# Reading a minibinder's interface with a rubrerythrin domain

The starting design is a 76-residue minibinder that lays two helices against a rubrerythrin diiron-binding domain-containing protein from a Deltaproteobacteria bacterium. All structures and binding effects described here are computed predictions, not laboratory measurements.

Target sequence: MKVGQAIEAAIGYETRVRDLYLEASRKATDDTGRRVLELLAEEEQGHLDFLEDLRKRWTDSAPPEQGVLPPAPKSHLPSAERVRKSVERLKELEVGKPAAERRGEIEILKRVLQAELETSSFYKKTVEQLDEDGRRLFEPFIDIEDGHVAIVQAQLDSLTGLGYWFDVQEFDLEAG

Starting design: VPTADERRRRGVIDVYESARDQLARLEAALAEMGDDDDPERRAHIEGLIAFNRLLLFQLGEHYEEALAEEERARRQ

Binder helix 1 runs along the target's T32, R35, V36, L39, E42 and H76. Helix 2 meets the target from P78 to L90, and also at Q155 and S158. Each mutant is compared with the parent, the best design up to that point. Mutations always refer to the binder.

## V15A

What happens when a helix 1 valine shrinks to alanine?

Result: The mutant ranks far worse than the parent. V15 rests against the target's R35 and V36, whereas the alanine version has no reliable predicted placement. Losing two methyl groups probably leaves this patch underfilled.

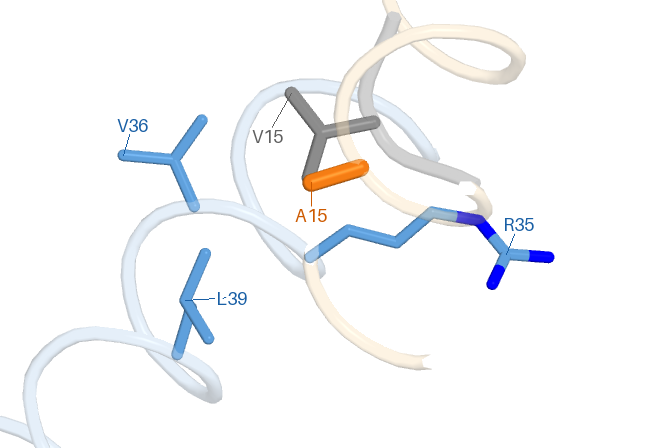
V15A overlaid on the parent's pose near target R35, V36 and L39, with the old side chain gray, the new one orange and target residues blue. These views use one predicted model apiece and draw its polar contacts as dashes; the discussion ignores those that don't recur across predictions.

## G11Y

How does tyrosine fare in place of a helix 1 glycine?

Result: It scores far below the parent. G11 only grazes the target's L39, and with tyrosine the binding arrangement becomes uncertain. There may be no room for a ring between the helix and the target.

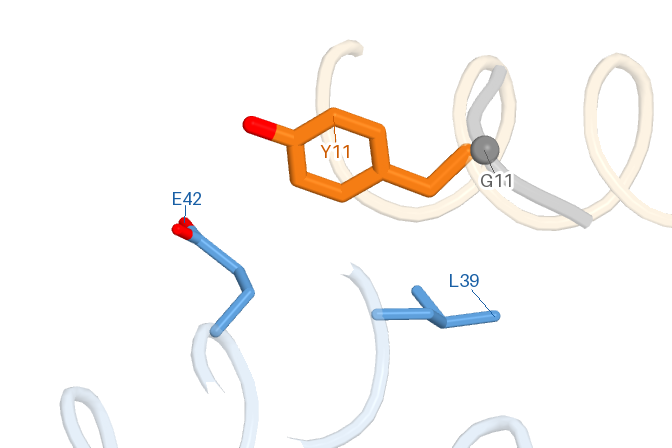
G11Y overlaid on the parent's pose near target L39 and E42.

## E61W

What does exchanging a helix 2 glutamate for tryptophan do?

Result: The design ranks far worse. E61 forms a salt bridge with the target's R82, and the mutant cannot be placed with confidence. Tryptophan removes the complementary charge and adds bulk, and either could be responsible.

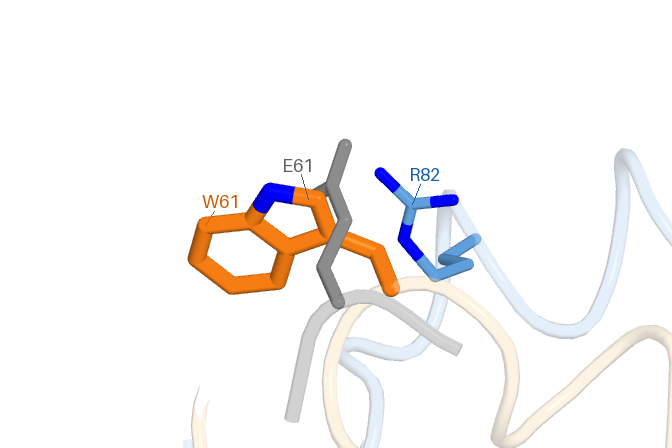
E61W beside target R82.

## D5Q

How does glutamine compare with aspartate near the start of helix 1?

Result: This mutant falls far below the parent. D5 hydrogen-bonds to the target's H76, while Q5 yields no dependable complex. Glutamine can also form hydrogen bonds, so the lost negative charge may be what matters.

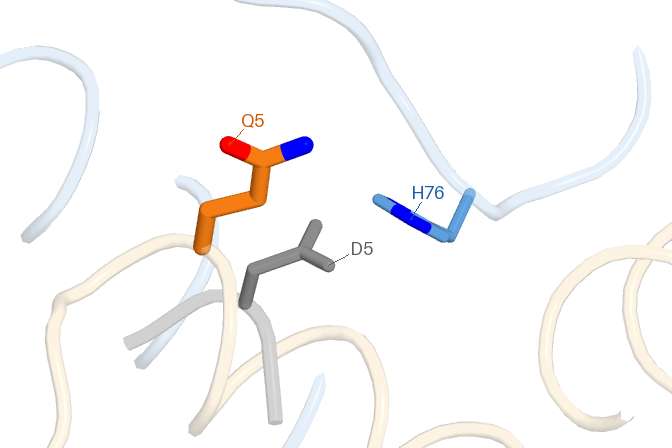
D5Q beside target H76.

## L59T

What follows from replacing a helix 2 leucine with threonine?

Result: The mutant ranks far worse. L59 leans on the target's loop residue P78, and with threonine the prediction settles on no convincing position. A shorter, more polar side chain probably covers the nonpolar proline ring poorly.

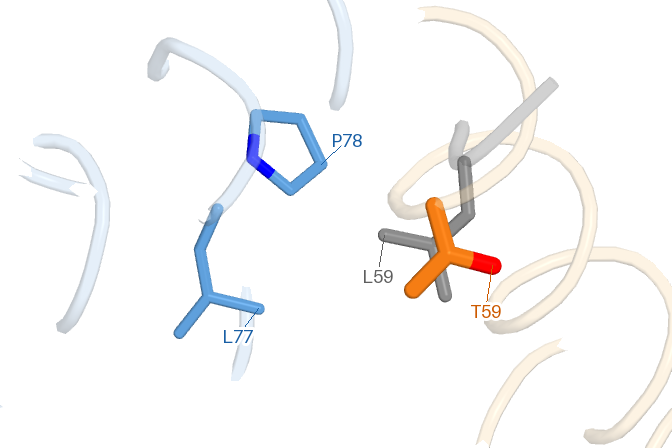
L59T overlaid on the parent's pose near target L77 and P78.

## G11P and A19S

How do proline and serine fare together in helix 1?

Result: The pair scores far below the parent. G11 and A19 only brush the target's L39 and T32, respectively, yet the mutant's placement is unreliable. Proline tends to disrupt helices and is a plausible cause, but neither mutation is tested alone.

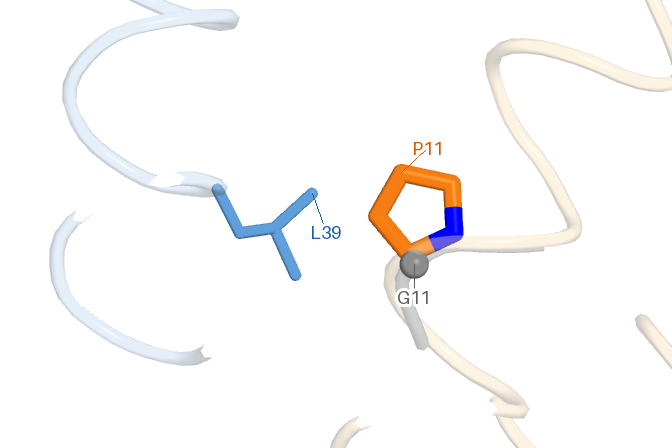
G11P overlaid on the parent's pose near target L39.

## A50R

What happens when a helix 2 alanine grows into arginine?

Result: The mutant ranks better and becomes the parent. A50 has only slight contact with the target's L90, and R50 is similarly marginal against L93 and V95. Elsewhere, binder R8 gains packing against target E43. These small changes do not clearly explain the improvement.

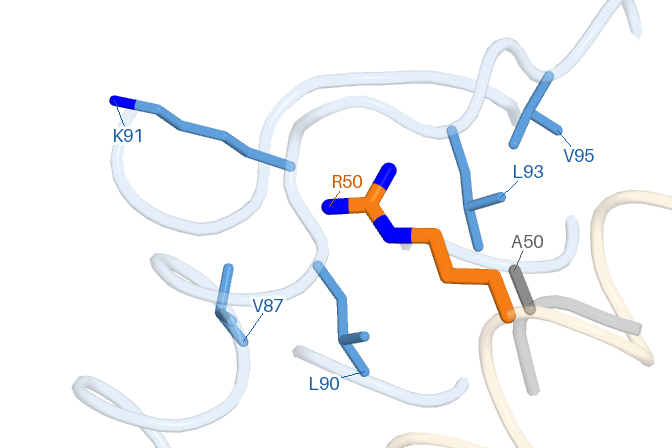
A50R among target V87, L90, L93 and V95.

## R53Q

What is the effect of trading a helix 2 arginine for glutamine?

Result: The two designs rank about level, and the parent stays. R53 skims the target's L90, while Q53 skims L90 and L93. Binder S18 loses a hydrogen bond to target D31. Position 53 appears too peripheral for its charge to matter much.

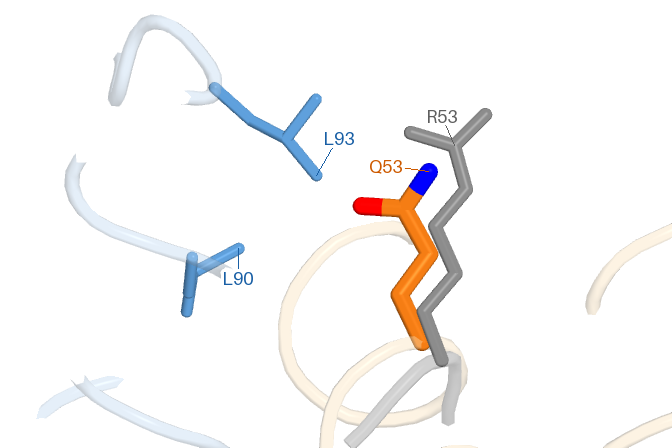
R53Q beside target L90 and L93.

## L54F

How does phenylalanine compare with leucine at position 54 of helix 2?

Result: It scores far above the parent and is carried forward. L54 lies against the target's S86, V87 and L90, whereas F54 reaches V83, A154 and F166. Binder Q58 gains a hydrogen bond to target S86, and binder E61 regains its salt bridge with R82. The new shape may seat helix 2 better on this largely hydrophobic patch.

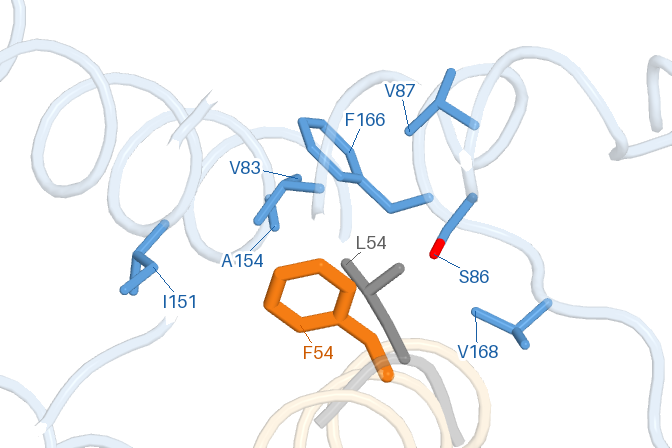
L54F among target V83, S86, V87, A154 and F166.

## D5E and Q58T

What comes of lengthening an acid in helix 1 while shortening a polar residue in helix 2?

Result: The double mutant ranks better and takes over as parent. E5 keeps the hydrogen bond to the target's H76 and adds packing against it. Unlike glutamine, it preserves the charge. T58 retains Q58's packing on target P78 and hydrogen bond to S86, but gives up packing on V83 and a hydrogen bond to R82.

Binder R50 now lies against target S158 and hydrogen-bonds to its backbone. Binder F54 adds contact with L90, while F51 loses contact with A154. Neither mutation can be credited alone.

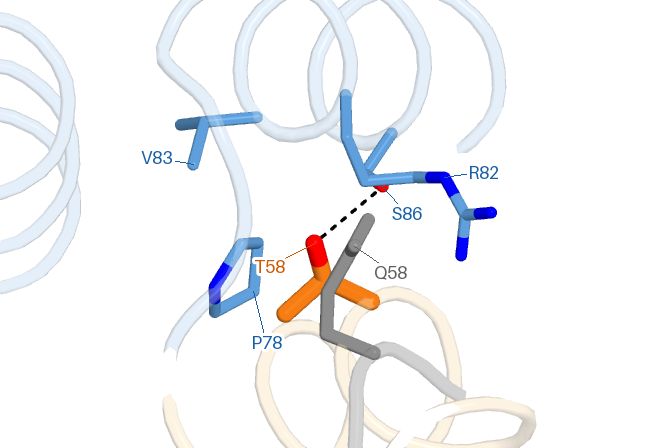
Q58T among target P78, R82, V83 and S86.

## H62N

How does asparagine fare in place of a helix 2 histidine?

Result: The ranking is about the same, so H62 remains. Histidine sits against the target's L77 and P78. Asparagine instead hydrogen-bonds to R82 and the H76 backbone, and binder T58 gains contact with V83. The new interactions seem to offset the lost packing.

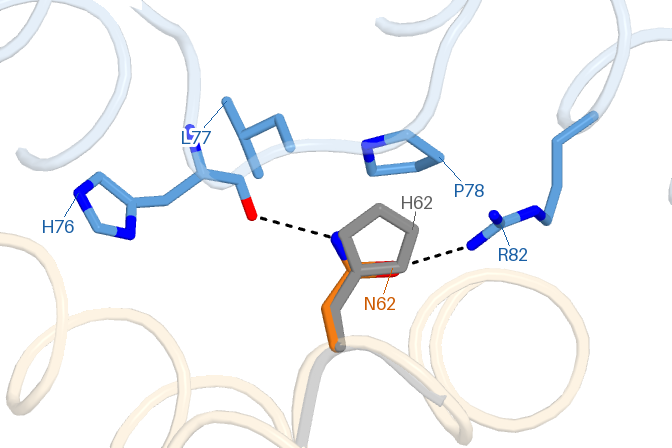
H62N among target H76, L77, P78 and R82.

## F51W

What does a larger aromatic ring do at position 51 of helix 2?

Result: The mutant scores on a par with the parent, which is kept. F51 contacts the target's V36, Q155 and S158, and W51 adds A154 to these. The site evidently has room, but extra contact brings no clear predicted benefit.

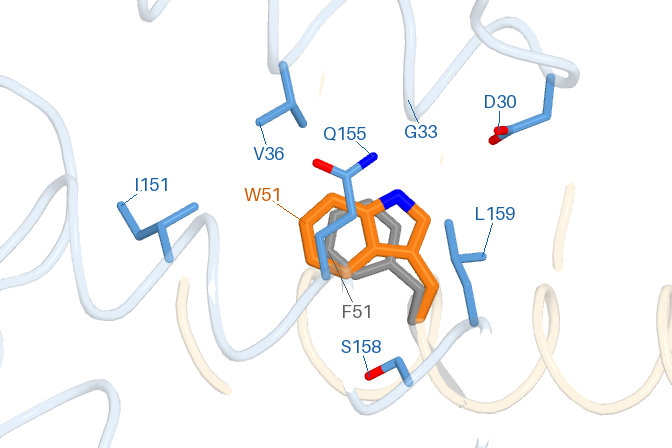
F51W among target V36, Q155, S158 and L159.

## R8H and Q22R

What happens when helix 1 loses one arginine and gains another?

Result: This combination ranks worse and is dropped. R8 stretches across the target's L39, E42 and H76, while the shorter H8 misses L39. Q22's hydrogen bond and packing with target D30 give way to a salt bridge from R22. Reduced reach and charge at position 8 could explain the decline, but the two effects cannot be separated.

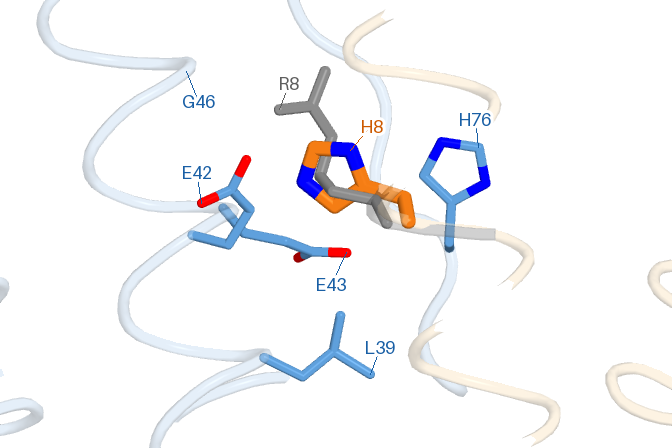
R8H among target L39, E42 and H76.

## F54I

How does isoleucine compare with the phenylalanine now at position 54?

Result: The mutant ranks about even, and F54 stays. In this parent, the ring touches the target's V83, V87, L90, A154 and W165, whereas I54 touches only S86 and V87. Binder R50 loses its contacts with S158, and T58 its hydrogen bond to S86.

However, binder F51, R53 and T58 gain packing against target A154, L90 and R82, respectively. These neighbours may compensate, so a ring does not appear essential in this background.

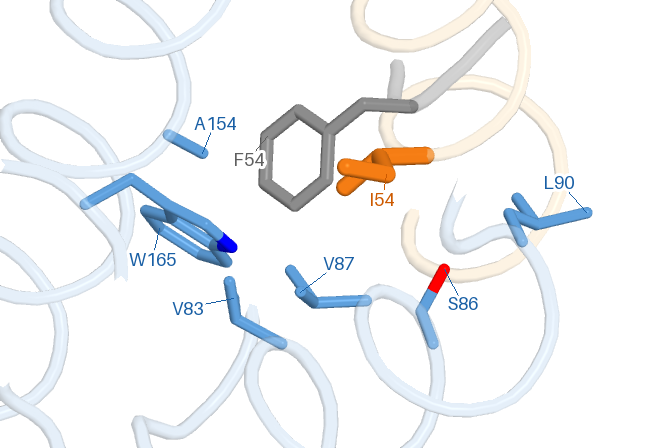
F54I among target V83, S86, V87, L90, A154 and W165.

## R9H and F57N

What is the effect of placing histidine in helix 1 and asparagine in helix 2?

Result: The pair scores about the same as the parent and is not adopted. R9 hardly reaches the target's H76, while H9 rests against it. F57's packing on target S86 and R89 is replaced by N57's hydrogen bond to S86 and a backbone hydrogen bond with R82.

Binder R8 gains a hydrogen bond to the backbone of target E42, while binder F51 and T58 pick up A154 and V83, respectively. Gains and losses may cancel, though the individual effects are unknown.

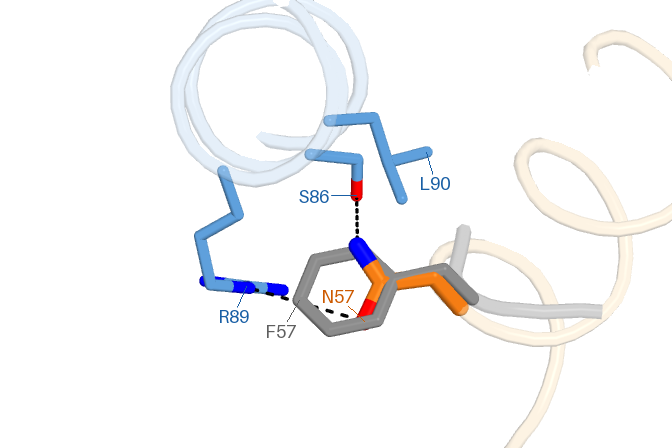
F57N beside target S86, R89 and L90.

## The final design

The best design carries D5E, A50R, L54F and Q58T. It ranks far better than the start, and its interface is predicted with confidence.

Final sequence: VPTAEERRRRGVIDVYESARDQLARLEAALAEMGDDDDPERRAHIEGLIRFNRFLLFTLGEHYEEALAEEERARRQ

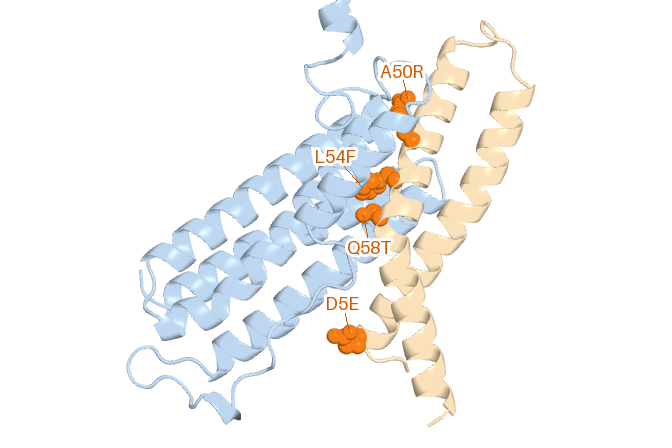
The final complex, with the target pale blue, the binder pale orange and side chains that differ from the start as orange spheres.

## What this target wants from a binder

On binder helix 1, the predictions favor an acid at position 5 beside target H76, glycine at 11 near L39, and valine at 15 against R35 and V36. Arginine at 8 is the safer choice, though it is only changed as part of a pair.

On helix 2, they favor arginine at 50 near target S158, an aromatic at 51, and a hydrophobic residue at 54 beside V87, where phenylalanine beats leucine and isoleucine later matches phenylalanine. They also favor leucine at 59 against P78 and glutamate at 61 opposite R82. Threonine at 58 suits target S86, with support only alongside D5E. Positions 53 and 62 tolerate the polar replacements tried.

The predictions argue against bulk or, tentatively, proline at 11, shrinking 15 or 59, and replacing the acids at 5 and 61 with neutral residues. Added contacts alone do not guarantee stronger predicted binding.